Nanobody mutations against a fungal DRBM domain-containing protein

The target, a DRBM domain-containing protein from leotiomyceta: MAYKSSSSSSSKQAAPATPWQDRLKQTCRELQVQEPTFQLVSDRRGGRTAWSSKVTVYGTELSARFWYDGKNTNNAKEDAAEVALTWLNSGASSPSTSRGGW

The starting nanobody, numbered sequentially along the chain: EVQLVESGGGLVQPGGSLRLSCAASDYPLSKYSTGWYRQAPGKGREFVAAILVSGLTVYADSVKGRFTISRDNSKNTVYLQMNSLRAEDTAVYYCAAFNLLSPGLDYWGQGTQVTVSS

Structure prediction before any mutation:
């Protein structure tokens, strides 16, 4: 598949940036696979709620690497999308050397 | 710079087979995802098949079960085996190399003609 970076996004002022989710969705469309399905997950720790996300792509469920506060659930989806694209591109099941090794 | 050369196109009868090759110079195709696209006269370019860096293969619905993509790293070549060819498979077939993590860094061959005709 040819994947072109287009700079003609029509982002709205109030909407958060979703570059990884956008890339993943476009990749799935261009490869004619089902669009990704995201599932937010939560965990309560010491009176606080943390959020992460799973994403299902090409029959494989992948999980974001990090947990986020409730104001940043879009970041959880972005994390999951980056994990999924990395897996599609290289088959790596863990991008930890690029994100989790610090 | 990656330079891609397609070969293996030609004229074939319906039900026949062809194998297309996409050979690269100056860079290992094992470091890129490689895809095949086709364009028939008067139509837009259409995705056919891809083999990702991971080795995962994906196919357009119109070719599943008939076409098989593969990679031979020792020859730095990606193949498209096309079986049970139909008239609607007639097109110029293009090879492309791309990286899903770095969009906009695509390389394209010049294309090879496949004609399926009685």
């Amino acid at each position: 598949m040819a994947y072109k970076s287009s700079s003609s996004s029509s982002s709205k002022q109030a909407a958060p940036a979703t570059p990884w989710q956008d890339r993943l969705k476009q990749t799935c469309r261009e490869l004619q696979v089902q669009e990704p399905t995201f599932q937010l997950v939560s965990d309560r720790r010491g009176g606080r709620t943390a959020w992460s996300s799973k994403v299902t792509v090409y029959g494989t469920e992948l999980s974001a690497r990090f947990w986020y506060d409730g104001k940043n659930t879009n970041n959880a989806k972005e994390d999951a999308a980056e994990v999924a694209l990395t897996w599609l591109n290289s088959g790596a099941s863990s991008p930890s050397t690029s994100r989790g090794g610090w | 710079e990656v330079q891609l050369v397609e070969s293996g196109g030609g004229l074939v009868q319906p039900g026949g087979s062809l194998r297309l090759s996409c050979a690269a110079s100056d860079y290992p195709l094992s470091k890129y995802s490689t895809g095949w696209y086709r364009q028939a006269p008067g139509k837009g370019r259409e995705f056919v098949a891809a083999i990702l860096v991971s080795g995962l293969t994906v196919y357009a619905d119109s070719v599943k079960g008939r076409f098989t993509i593969s990679r031979d790293n020792s020859k730095n070549t990606v193949y498209l085996q096309m079986n049970s060819l139909r008239a609607e498979d007639t097109a110029v077939y293009y090879c492309a190399a791309f990286n899903l993590l770095s969009p906009g860094l695509d390389y394209w061959g010049q294309g090879t003609q496949v004609t399926v005709s009685s």

All structures and binding outcomes here are computed predictions, and none comes from an experiment.

Round 1 changed the nanobody's threonine 34 to valine in CDR1 and serine 54 to threonine in CDR2, and computed binding went down. Thr34 had made no steady contact, but Ser54 had lain against target Ser90 and formed a backbone hydrogen bond with target Asn89. A branched side chain may fit badly there, though the variant had no reliable pose to check. The starting design remained the running best.

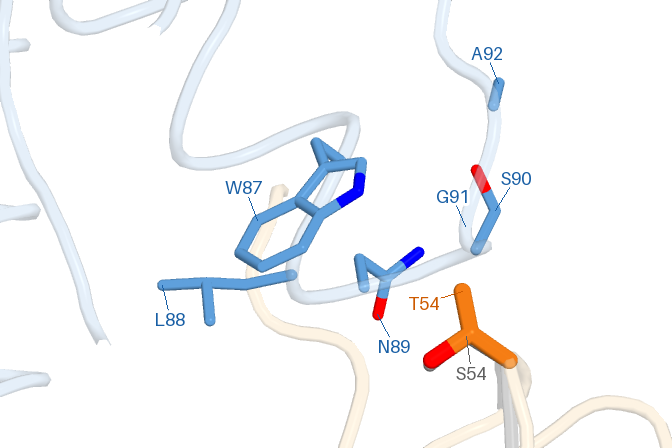
Serine 54 to threonine, overlaid on the earlier pose near target Asn89 and Ser90, with the old side chain gray, the new one orange and target residues blue. The close-ups each come from a single predicted structure, whose polar contacts are dashed; some don't hold up in repeat predictions, and the text doesn't count them.

Round 2 combined serine 54 to asparagine, threonine 57 to alanine and valine 58 to threonine in CDR2 with phenylalanine 98 to tyrosine in CDR3. This design was predicted to bind better and became the running best. Asn54 hydrogen-bonded to the backbone of target Trp87, and Thr58 to that of target Leu31. Ala57 kept its backbone bond to target Tyr58, while Tyr98 only grazed the surface. The binder's Asn99 gained a bond to target Asn89 as Val53 lost one. The new polar contacts plausibly helped, but no mutation was isolated.

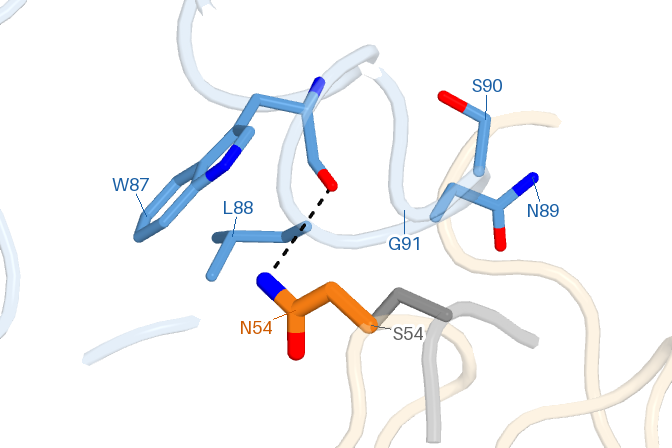
Serine 54 to asparagine, beside target Trp87, Leu88 and Asn89.

In round 3, serine 33 to alanine, threonine 58 to glutamate, tyrosine 98 to leucine and serine 102 to phenylalanine made the nanobody less likely to bind, by the model. It had no dependable pose and was dropped. Only Thr58 had been substantially engaged, and a charge beside the hydrophobic target Leu31 and Val33 is a reasonable suspect.

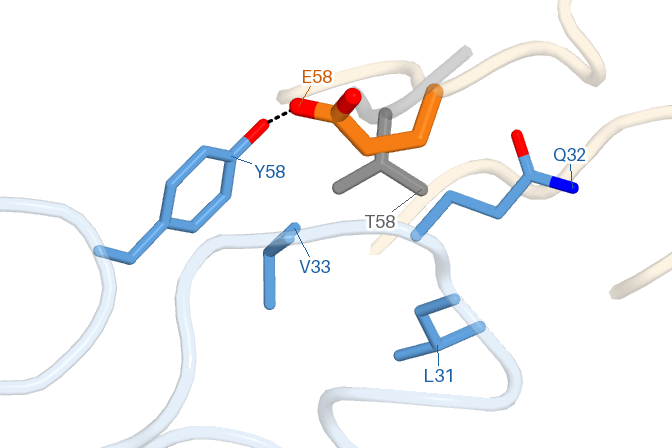
Threonine 58 to glutamate, near target Leu31, Val33 and Tyr58.

Round 4 brought lysine 31 to arginine, serine 33 to asparagine, threonine 58 to phenylalanine and serine 102 to glutamate. Computed binding went up, and all four were carried forward. Phe58 gave up threonine's hydrogen bond and rested against target Leu31, Val33 and Tyr58, a nonpolar patch well suited to a ring. Asn33 turned a glancing contact in CDR1 into a hydrogen bond with target Asn89. Arg31 and Glu102 had no steady partners in this pose.

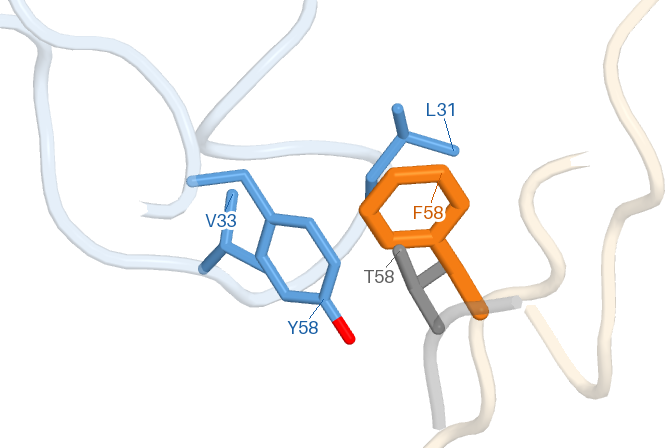
Threonine 58 to phenylalanine, with target Leu31, Val33 and Tyr58.

Round 5 tried asparagine 33 to threonine, valine 53 to asparagine, phenylalanine 58 to tryptophan and leucine 101 to asparagine. The variant was predicted to bind far worse and was discarded without a trustworthy pose. All four positions had touched the target. Leu101, in CDR3, had sat against target Trp20, Leu85, Thr86 and Asn89, and an amide would probably replace that hydrophobic contact poorly.

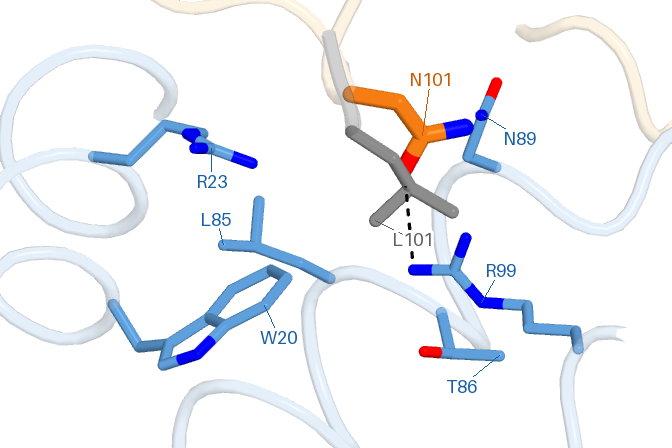
Leucine 101 to asparagine, near target Trp20, Leu85 and Asn89.

With asparagine 54 to glycine and phenylalanine 58 to leucine in round 6, computed binding fell sharply, and the running best stood. The model could not place this variant with confidence. Glycine has no side chain to bond with the backbone of target Trp87, and leucine offers less surface than phenylalanine, so two CDR2 anchors may have weakened together.

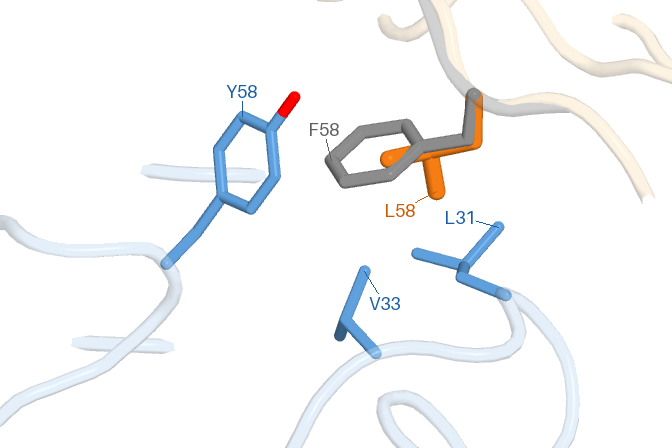
Phenylalanine 58 to leucine, overlaid on the earlier pose by target Leu31, Val33 and Tyr58.

Round 7 introduced alanine 57 to threonine, phenylalanine 58 to histidine, tyrosine 98 to phenylalanine and asparagine 99 to aspartate. By the model, this design was much less likely to bind, and it was set aside with its pose unresolved. Histidine is polar for the patch around target Leu31, and aspartate cannot donate a hydrogen bond to target Asn89 as Asn99 could. Either might have contributed.

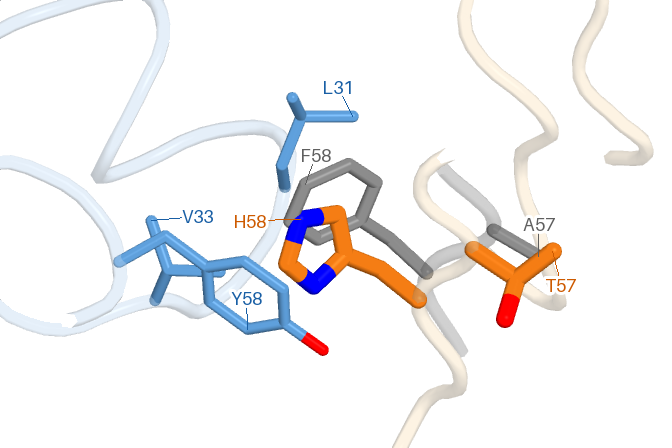
Phenylalanine 58 to histidine and alanine 57 to threonine, near target Leu31, Val33 and Tyr58.

Round 8 paired tyrosine 98 to serine with asparagine 99 to lysine. Predicted binding was far worse, so neither was kept. No reliable pose emerged. A long, charged lysine may not reproduce Asn99's bond to target Asn89, although the lightly contacting Tyr98 could also have supported CDR3.

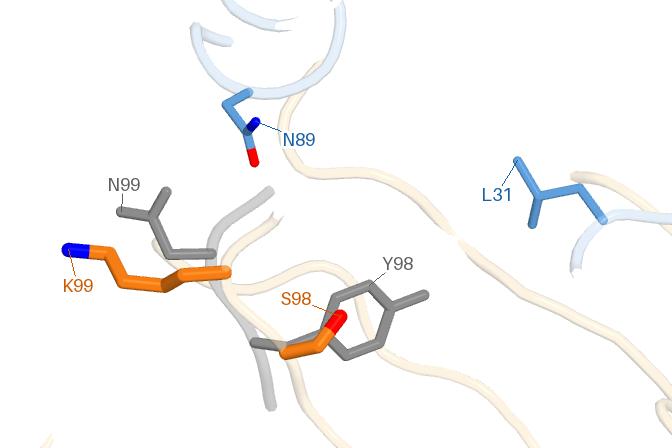
Asparagine 99 to lysine and tyrosine 98 to serine, with target Leu31 and Asn89.

Round 9 changed only valine 53 to alanine, which was predicted to bind better and became the running best. Valine had leaned on target Asn89 and Ser90, whereas alanine made no steady contact. The pose shifted, giving Asn54 a hydrogen bond to the backbone of target Leu88 and restoring Ala57's backbone bond to target Tyr58. Removing bulk apparently let the neighbors settle more favorably.

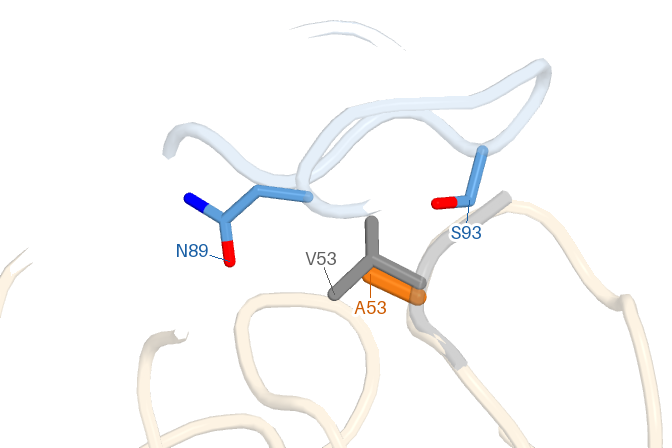
Valine 53 to alanine, with the old binder overlaid on the new pose near target Asn89 and Ser93.

Round 10 made phenylalanine 58 to leucine on its own. Computed binding dropped steeply, and phenylalanine stayed. Leucine still touched target Leu31 and Tyr58 but no longer reached Val33. The binder's Asn54, Ala57 and Asp61 also lost hydrogen bonds to target Leu88, Tyr58 and Gln32, respectively, suggesting that the ring seats this whole stretch.

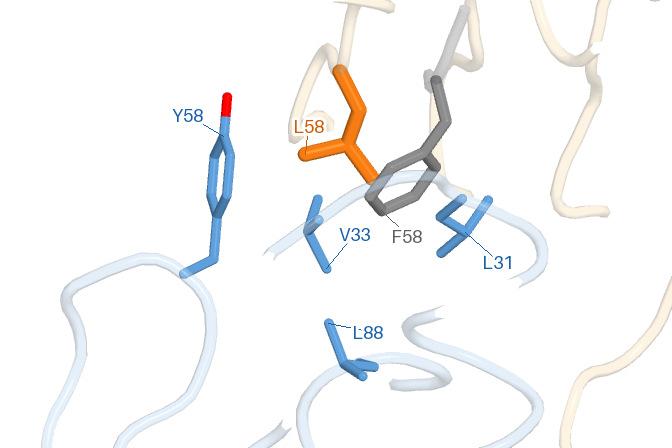
Phenylalanine 58 to leucine, among target Leu31, Val33, Tyr58 and Leu88.

In round 11 came alanine 53 to valine, alanine 57 to threonine, glutamate 102 to serine and glycine 104 to aspartate. The result was less likely to bind, by the model, and was not retained. Val53 returned to target Asn89 and Ser90, the pose shifted, and Asn54 lost its bond to target Leu88, mirroring round 9. Backbone bonds from binder positions 57 and 100 went too, while Ser102 and Asp104 made little or no contact.

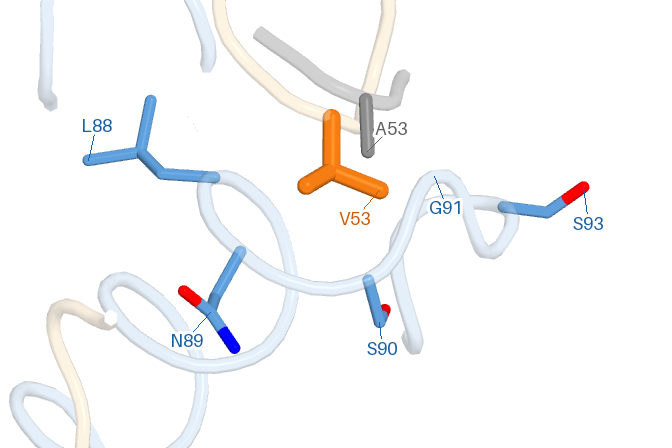
Alanine 53 to valine, beside target Leu88, Asn89 and Ser90.

Round 12 joined tyrosine 32 to valine with alanine 57 to threonine. Computed binding rose, giving a new running best. Thr57 kept the backbone bond to target Tyr58. In CDR1, Tyr32 had lacked a steady contact, and Val32 only brushed target Ala92 and Pro95. The larger change was nearby, where the binder's Val2 and Tyr27 closed on target Pro95 and Glu1 bonded to its backbone. The smaller side chain may have made room for that target loop.

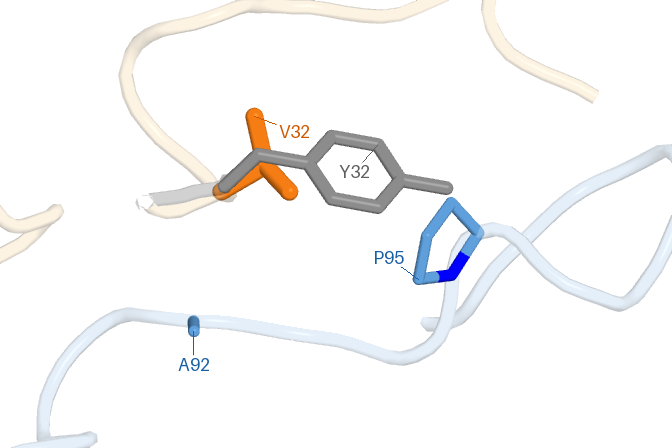
Tyrosine 32 to valine, with the old binder overlaid on the new pose near target Ala92 and Pro95.

Round 13 made valine 32 to tyrosine and phenylalanine 58 to valine, a pair predicted to bind much worse and not kept. Tyr32 now lay against target Pro95, seemingly displacing the binder's Glu1, Val2 and Tyr27, which all lost it. Val58 touched the same target residues as phenylalanine, though presumably over less area.

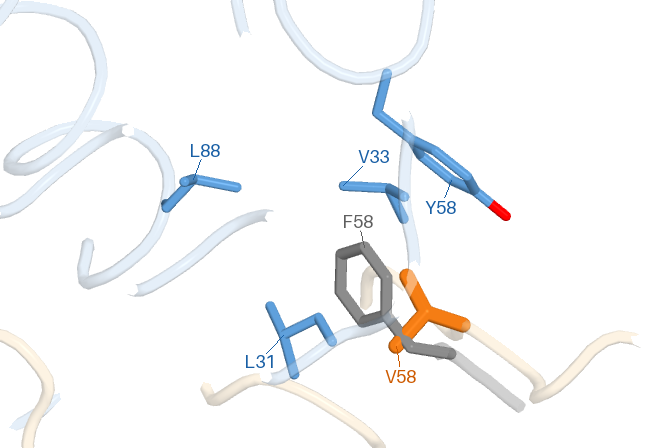
Phenylalanine 58 to valine, with target Leu31, Val33 and Tyr58.

Round 14 changed serine 30 to aspartate. Computed binding was about the same, and the running best kept its serine. Both side chains merely skimmed target Gly91, so this edge of CDR1 probably had little to gain or lose from the charge.

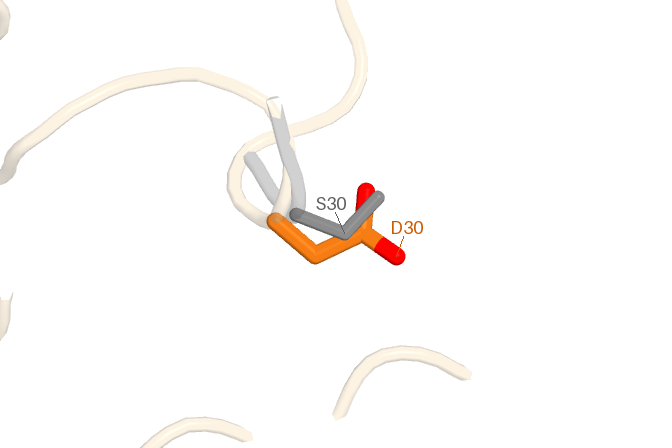
Serine 30 to aspartate, with no target residue close enough to draw.

Round 15 combined asparagine 54 to glycine with phenylalanine 58 to threonine. The model made this variant far less likely to bind, and it was dropped. Asn54 had been hydrogen-bonded to target Trp87, Leu88 and Ser90, whereas glycine scarcely met target Ser90 and Gly91. Thr58 bonded to the backbone of target Leu31, as in round 2, but the pose shifted and the contacts around target Pro95 disappeared. Since threonine had once been part of an improvement, the loss may owe much to the glycine.

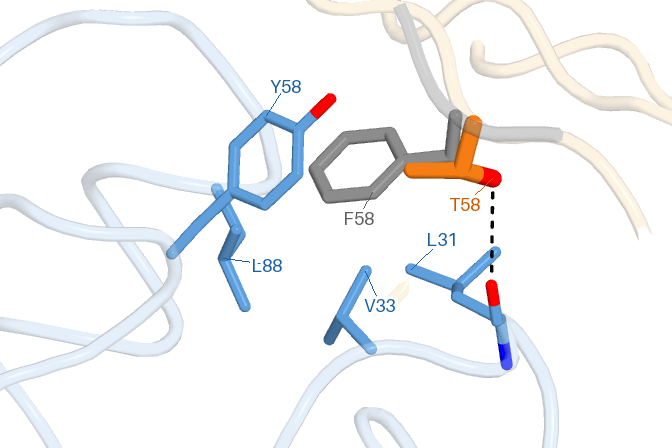
Phenylalanine 58 to threonine, near target Leu31, Val33 and Tyr58.

Round 16 tried proline 28 to isoleucine, leucine 52 to methionine, asparagine 99 to tyrosine and leucine 100 to valine. Computed binding went down greatly, leaving the running best unchanged. Ile28 lost target Trp102, Met52 hardly reached target Leu88, and the shorter Val100 lost target Leu85, Leu88 and a backbone bond to Arg23. Tyr99 kept a bond to target Asn89 and spread along target Ala92 to Pro95, but that evidently did not compensate.

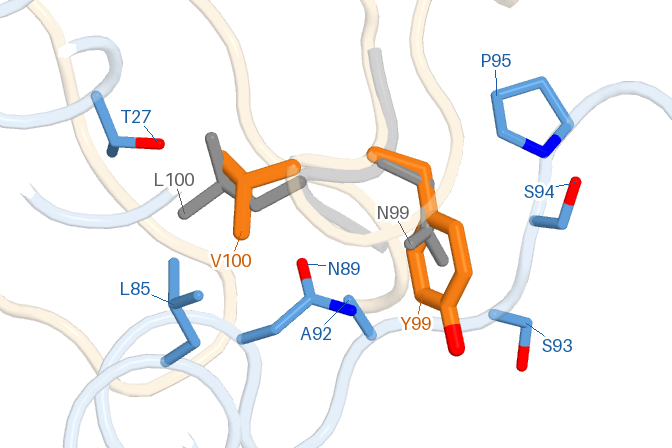
Leucine 100 to valine and asparagine 99 to tyrosine, near target Thr27, Leu85, Asn89 and Pro95.

The best design overall came from round 12. It was predicted to bind far better than the start, with a confidently modelled interface.

Its sequence: EVQLVESGGGLVQPGGSLRLSCAASDYPLSRVNTGWYRQAPGKGREFVAAILANGLTFYADSVKGRFTISRDNSKNTVYLQMNSLRAEDTAVYYCAAYNLLEPGLDYWGQGTQVTVSS

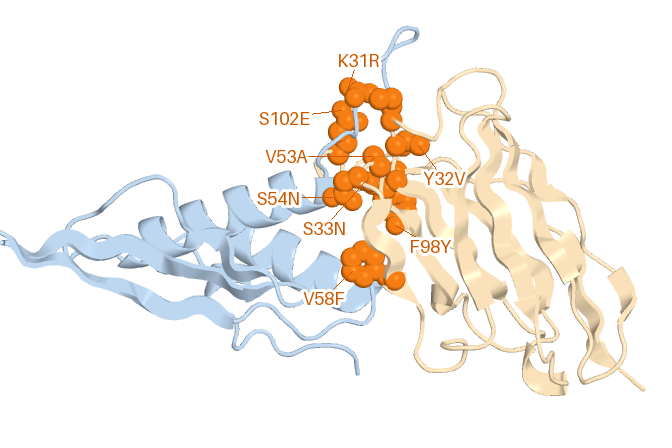
The whole final complex, with the target pale blue, the binder pale orange and side chains that differ from the start as orange spheres.

For this target, the predictions favor hydrophobic contact in two places. Phenylalanine at binder position 58 covers target Leu31, Val33 and Tyr58, while leucines at 52, 100 and 101 together meet target Trp20, Leu85 and Leu88. They also favor compact hydrogen-bonding side chains, with asparagines at binder positions 33 and 99 facing target Asn89, and another at 54 holding the backbone where that helix ends. Small residues at binder positions 53 and 32 appear to let the adjoining target loop, from Ser90 to Pro95, lie against the nanobody, where Arg31 and Glu102 also bond to it.

The clearest things to avoid, by the model, are leucine at binder position 58 and valine at 53. Mutations made in groups also argue, less firmly, against glycine at 54, tyrosine at 32, charge at 58 or 99, and shortening or adding polarity to the CDR3 leucines.